# Designing a minibinder for an Rrf2 family transcriptional regulator

The target is an Rrf2 family transcriptional regulator from an unclassified member of the Spirochaetota, or possibly one domain of that protein.

Target sequence: MKMPTKLRYGLRFMANIAEYYGRNELISISHIAEEEQISNKYLEQIISSFVKAGFIKGNRGKGGGYKLIKDPKKISIYDISSALGEDMTFVPCVRGVKNCYRKAKKRCAVGDFWHEMSDQVVDLMKNRSLNDLLVKN

The starting design is a 71-residue minibinder: GRFPFRFPPNSRLGRRLNRAVDAAVNRGDFDPAARLARELSDDPFQPFAIALQIILLVLGRDPDPVDSLRS

Here is the predicted structure of the unmutated complex.
């Protein structure tokens, strides 16, 4: 029912920190947590993923902070989703016929529809960048 | 250009989804997609609702601006 929580919060975090790209500033977790109304628990998980992906750099703890180190024009929404480990397969059978809840032996018309939908969503995500989410005056 | 995102058009549901996305992309009218996502939130249509919500989010529109995990 609800959208993927980690993707939603990941995009909010990345868009926030991207506003400071090129300003040579470290932005604290507490600042972003308060500004975006995201729990510190979720931010810590998200930050770990984005450090591993090479999008942000910094350190934890009091007096620490993070900055975006990759150009927001070069980070797709798909790259963010991938860094968070989000799976855009909406039903098990998109991963293969052995995962079909209907126990089909080959791809069926319903499975083909879901596969194509997943591909369309992935294509949309690959064609939009973090820079496209930034608020501009 | 026009954004060419299309759900597979070979079903009534696919065509409804495409119309909702077209309204959002080409007219800036996010209400049809938000309403359709609410209509589809029950299983087995929940994956369509999630897909619509992701599409809106990627287009820079948060369909649920309040999602509190602070409790």

The site is a largely hydrophobic surface, formed by a helical stretch of the target from F113 to M125 together with I77, F90 and V91. Beside it lie the target's first few residues and the positively charged R8. The binder lays helix 3 across this surface, with its opening loop on one side and helix 4 on the other.

All structures and outcomes here come from computation, not experiment. Each candidate carries one or two substitutions in the binder and is compared with the working design, the best one up to that point.

## I54T and V58A

When you put I54T and V58A into the binder, predicted affinity for the target rises. Both shrink side chains on helix 3. I54 rests against the target's P4 and F90, whereas T54 meets M125. V58 touches the target's I77, L124, M125 and R128, while A58 retains just the backbone hydrogen bond to R128.

Nearby, binder Q53 and L57 now reach target P4, so smaller side chains may let the helix settle more comfortably. Neither substitution can be credited alone, and both enter the working design.

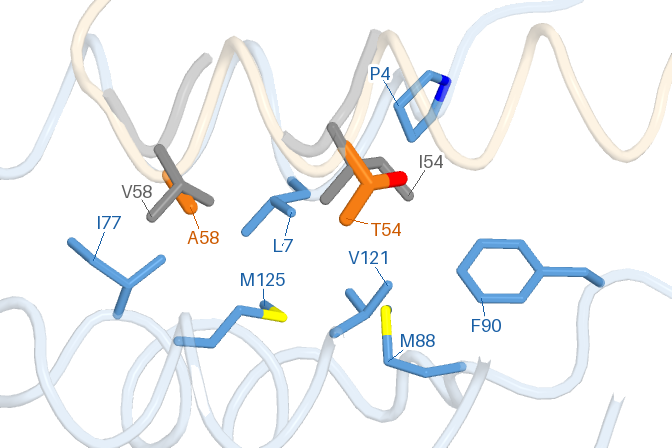
I54T and V58A near target P4, I77, F90 and M125, with old side chains in gray, new ones in orange and target residues in blue. These views use one predicted model apiece and draw its polar contacts as dashes; the text follows the consensus of the predictions, so the two can differ.

## F48P

With F48P, predicted affinity declines from that of the working design. The phenylalanine ring lies against the target's F113 and W114, while proline touches W114 and M117. Proline offers less hydrophobic surface and has no backbone NH, so it may disturb both the packing and helix 3 itself. F48 stays.

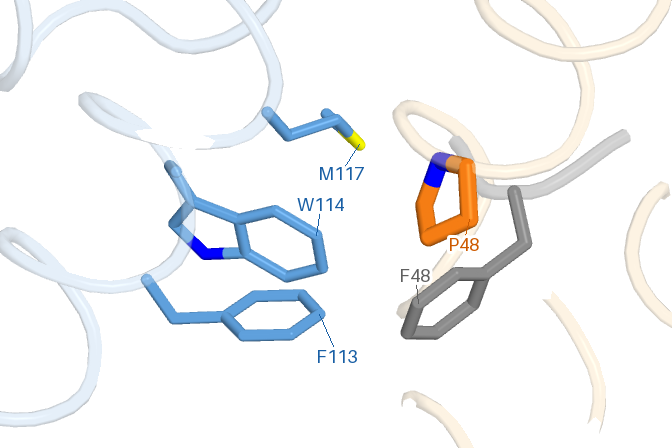
F48P beside target F113, W114 and M117.

## F48Y

The binder with F48Y is predicted to match the working design. Tyrosine keeps the ring and lies against the same target residues, F113 and W114. Elsewhere, binder F5 gains target M117 and binder Q46 loses target K2. The added hydroxyl brings no evident benefit, and the substitution is not kept.

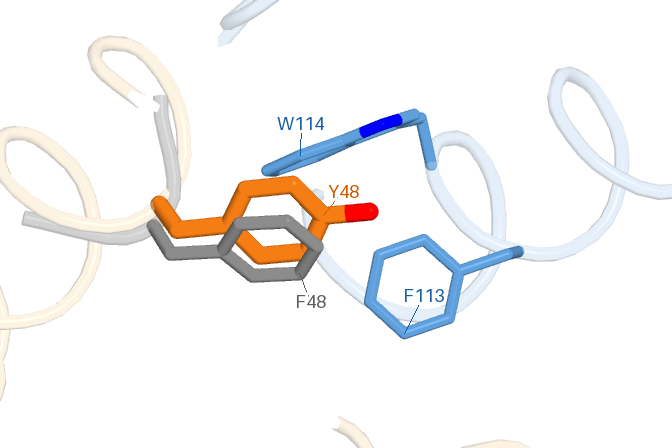
F48Y with target F113 and W114.

## G60I

The computed effect of G60I is strongly unfavorable for binding. G60 sits in the loop after helix 3, grazing the target's R128 and L133. With isoleucine there, the binder cannot be placed reliably on the target. A branched side chain may not fit, or the turn may need backbone angles that only glycine adopts easily. G60 stays.

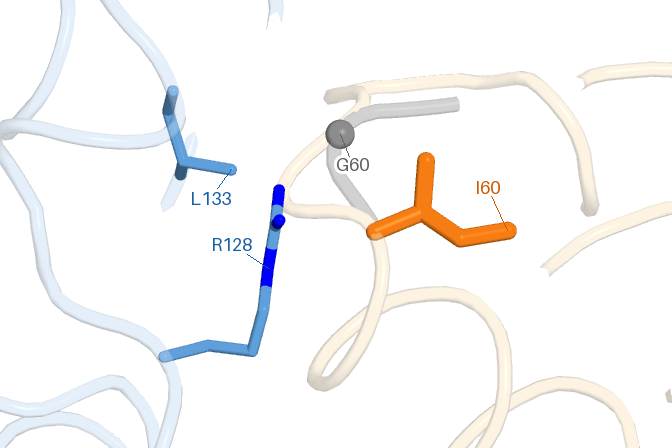
G60I, laid onto the earlier design's pose, near target R128 and L133.

## P44E

P44E is likely an improvement in predicted affinity. P44, early in helix 3, makes no lasting contact, whereas E44 lies against the target's W114, presumably through the nonpolar part of its side chain.

The whole binder also shifts. Its P8, L13 and P63 gain the target's E116, F113 and R8, respectively, while its F48 leaves F113. The benefit may come from this repositioning as much as from the new side chain. E44 joins the working design.

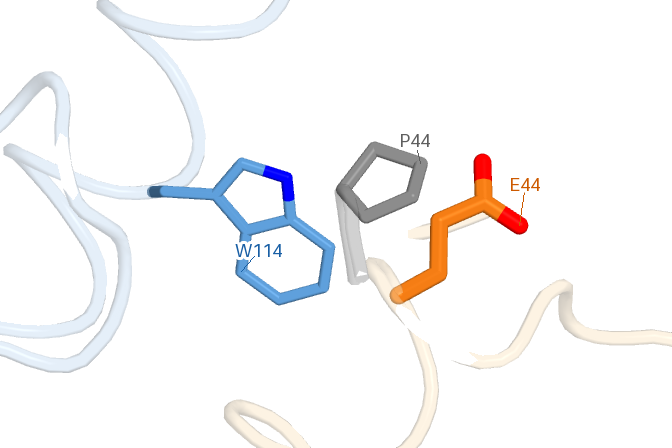
P44E beside target W114, with the old binder laid onto the new pose.

## F3M and L17R

The binder bearing F3M and L17R is predicted to fall far short of the working design. F3, in the opening loop, touches the target's L124, and L17, in helix 1, touches F113. The candidate has no dependable pose. Placing a charged arginine against an aromatic patch is a plausible cause, but losing the F3 ring could also matter. Neither substitution is kept.

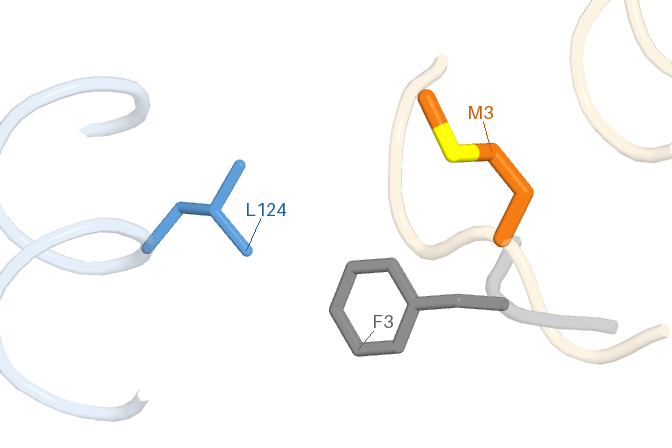
F3M, laid onto the earlier design's pose, near target L124.

## D43E

When you introduce D43E, predicted affinity holds. D43 has no persistent partner on the target, and the longer glutamate reaches Y101 while keeping the same charge. A new contact at the rim of a site need not improve a design. D43 stays.

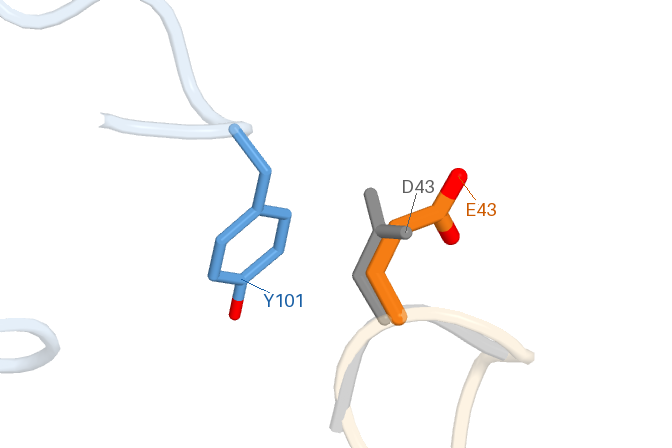
D43E next to target Y101.

## S11T and F45H

With S11T and F45H, modelled affinity drops below that of the working design. S11, in a loop, only brushes the target's F113, and F45, in helix 3, rests on M1. Neither replacement holds a contact.

The pose shifts, and binder L13, E44 and P63 lose the contacts they gained with P44E. A new salt bridge from binder D62 to target R8 apparently does not compensate. The two effects cannot be separated, and both substitutions are dropped.

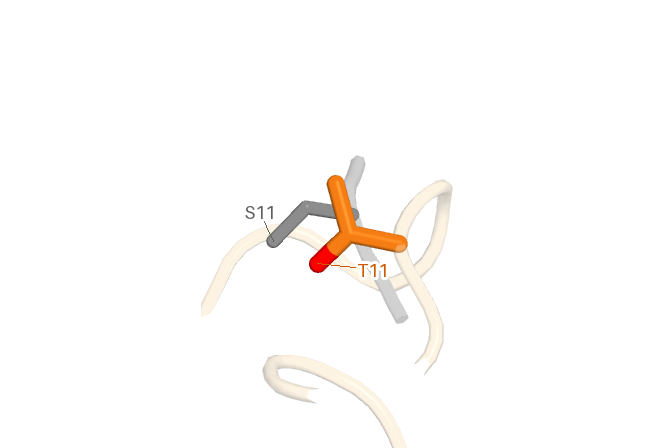
S11T, with the old binder laid onto the new pose and no target residue close enough to draw.

## R6H

The binder with R6H is expected to bind about as well as the working design. R6, in the opening loop, lightly touches the target's Q120, and H6 makes a backbone hydrogen bond to it. Such a bond needs no particular side chain, which may explain the tolerance. R6 is retained.

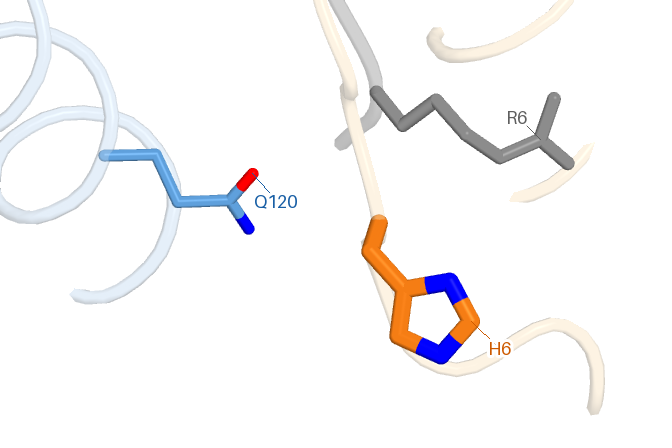
R6H beside target Q120.

## F48L

The computed effect of F48L is neutral for binding. In the current pose, F48 only skims the target's W114, and leucine similarly skims W114 and M117. An aromatic ring seems dispensable here when another sizeable hydrophobic side chain takes its place. The working design keeps F48.

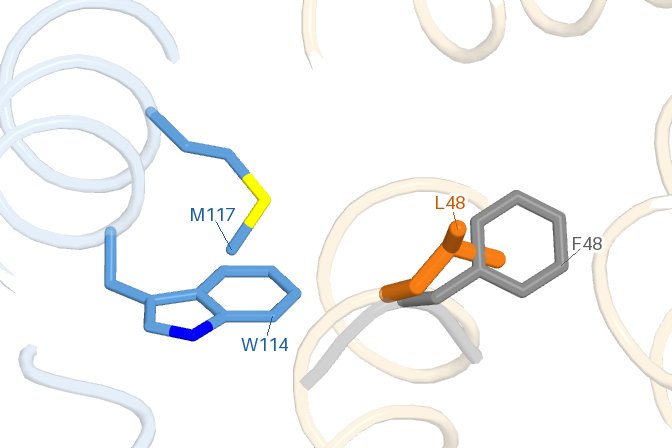
F48L near target W114 and M117.

## A51F

A51F is likely a setback for predicted affinity. A51 faces the target's M117 from the middle of helix 3, and phenylalanine reaches both M117 and V121. More contact is not necessarily a better fit: the ring may crowd a space that suits a methyl group. A51 stays.

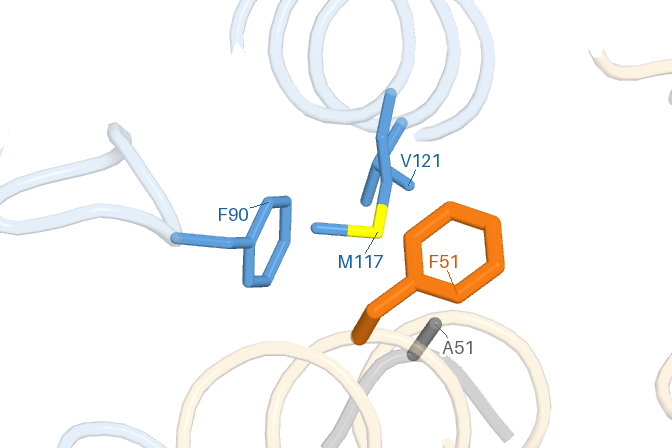
A51F among target F90, M117 and V121.

## A58I and R61V

The binder bearing A58I and R61V is predicted to perform far worse than the working design. By now A58 touches the target's I77 and L124, as well as hydrogen bonding to R128 through the backbone. Isoleucine adds packing against M125 and R128 but loses that bond. Loop position 61 has no stable contact with either side chain.

Binder F3, Q53 and L57 also lose target L124, P4 and L7, respectively. Bulk at 58 may wedge the helix out of place, consistent with the earlier gain that included V58A, although R61V could contribute. Neither is kept.

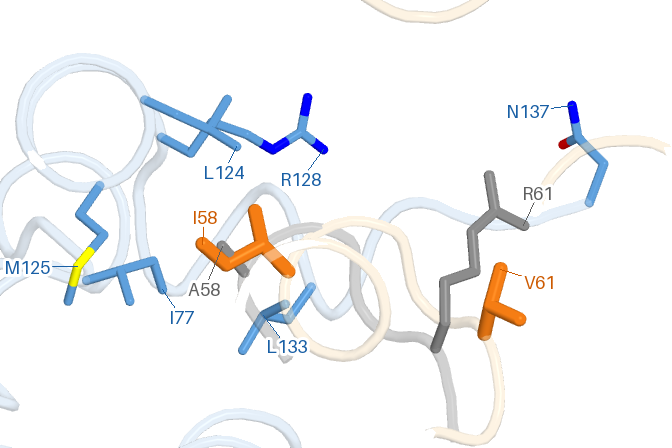
A58I and R61V with target I77, L124, M125 and R128.

## L13Q and I55H

When you make L13Q and I55H, predicted affinity falls sharply. L13, in helix 1, lies on the target's F113, and I55, in helix 3, lies on V121 and L124. No trustworthy pose emerges for the candidate. Both substitutions put polar groups against nonpolar surface, so either or both could be responsible. L13 and I55 stay.

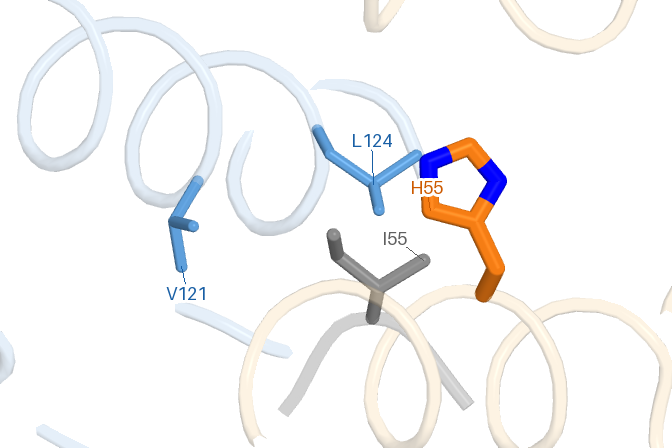
I55H near target V121 and L124.

## I50V

With I50V, computed affinity shows no real departure from the working design. Both side chains touch the target's F90 from helix 3, suggesting that the extra carbon of isoleucine contributes little. The substitution is not carried forward.

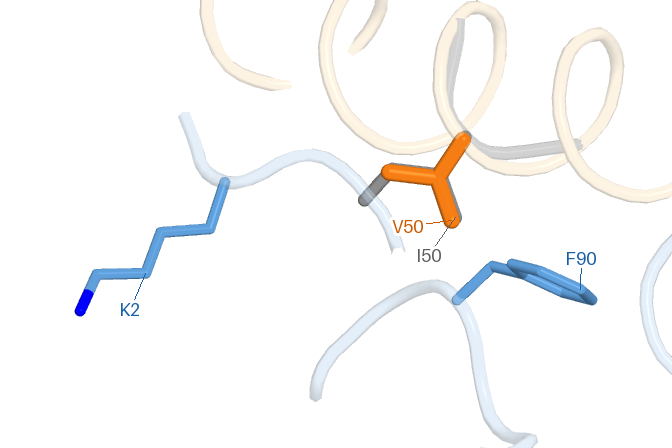
I50V with target K2 and F90.

## F48Y again

The binder with F48Y, now in a background containing E44, is predicted to underperform the working design. Where F48 only skims the target's W114, tyrosine presses against both F113 and W114, and the pose shifts. Binder D62 gains a salt bridge to target R8, but binder P8, L13 and E44 lose target E116, F113 and W114.

The same substitution was neutral earlier. Tyrosine may now compete with L13 and E44 for the aromatic patch, so its effect seems to depend on its neighbors. F48 stays.

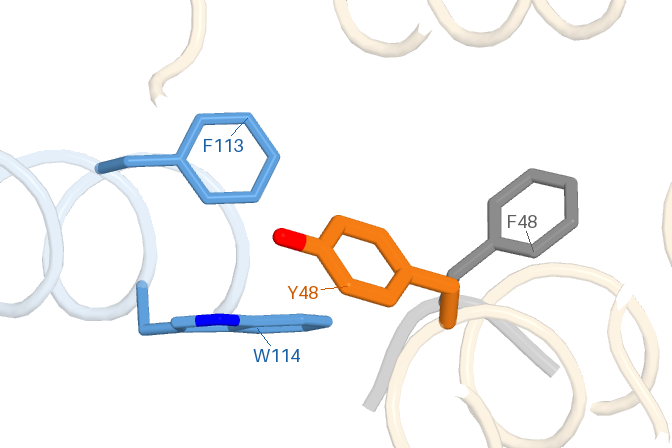
F48Y against target F113 and W114.

## Q53E

The computed effect of Q53E is strongly favorable for binding. Q53, in helix 3, simply rests on the target's M3 and P4. Glutamate forms salt bridges with K2 and R8 and hydrogen bonds with T5, including its backbone. Binder F45, A49 and V66 also close around target K2.

Glutamine and glutamate are nearly the same size, so the gain probably comes from placing a negative charge among positive groups and hydrogen bond donors. E53 enters the working design.

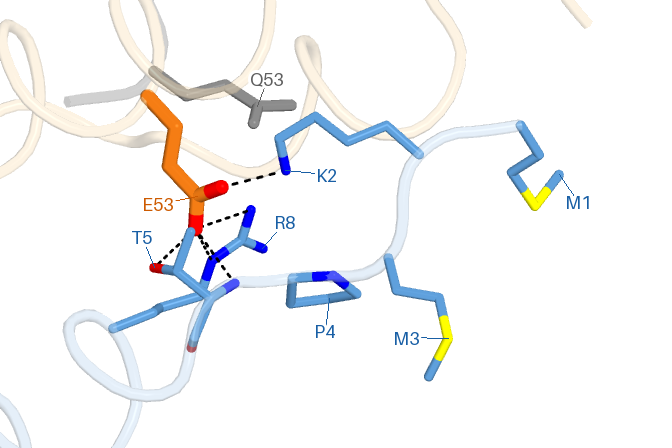
Q53E beside target K2, M3, P4, T5 and R8.

## E44Y and A49N

E44Y with A49N is likely a step back in predicted affinity. Y44 keeps the contact with the target's W114 and adds V110, but N49 has only a slight contact with target K2, against which A49 sat closely. Binder F45 and E53 lose packing on K2, and E53 loses its bond to the backbone of target T5. Disruption of this network may outweigh the added contact, though neither substitution is tested alone. Both are dropped.

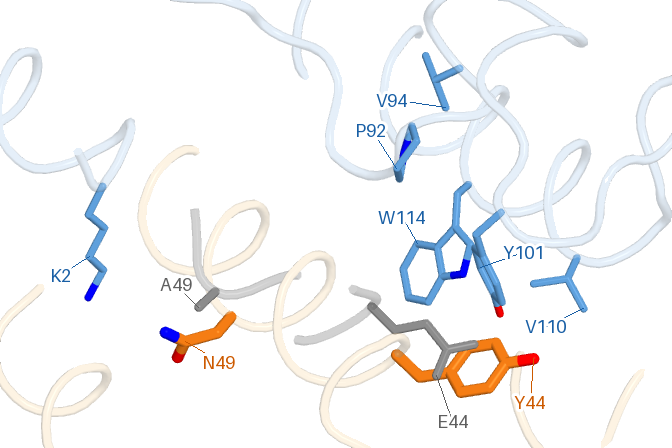
E44Y and A49N with target K2, V110 and W114.

## The final design

The best design overall carries P44E, Q53E, I54T and V58A. It has a confidently modelled interface and is predicted to bind far better than the starting design.

Final sequence: GRFPFRFPPNSRLGRRLNRAVDAAVNRGDFDPAARLARELSDDEFQPFAIALETILLALGRDPDPVDSLRS

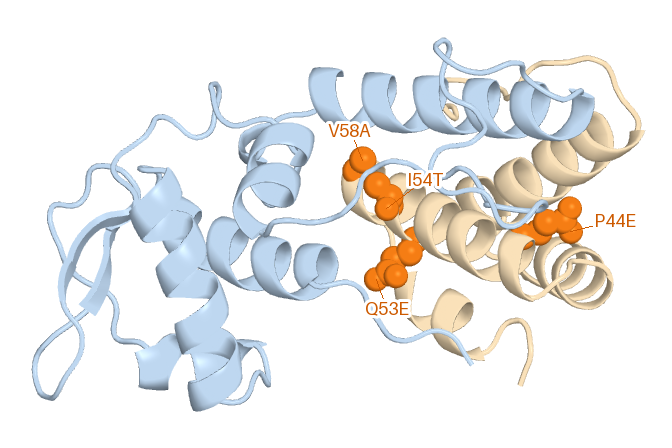
The final complex, with the target in pale blue, the binder in pale orange and side chains that differ from the start as orange spheres.

## What this target wants from a binder

The predictions favor a closely seated helix 3 with acidic residues facing the target's basic edge. The clearest preference is for glutamate at binder position 53, which engages target K2, T5 and R8. Binder D64 adds a salt bridge to R8, and D67 to both K2 and R8.

On the hydrophobic surface, the predictions favor modest side chains at binder positions 51, 54 and 58: alanine against target F90 and M117, threonine against F90, V121 and M125, and alanine against I77 and L124. Around these, nonpolar binder residues cover the rest of the site. L13 and L17 meet target F113, F5 and I55 meet L124, P47 meets F90, and L57 meets L7 and L11. Glutamate is favored over proline at binder position 44, beside target W114. Position 48 accepts phenylalanine or leucine, and positions 6, 43 and 50 tolerate the replacements tried.

The predictions argue against a large ring at binder position 51, isoleucine in place of G60, and proline at 48, or tyrosine there once E44 is present. With less certainty, because the substitutions came in pairs, they also argue against bulk at 58, polar or charged side chains at 13, 17 and 55, and changes that loosen the packing around the target's K2.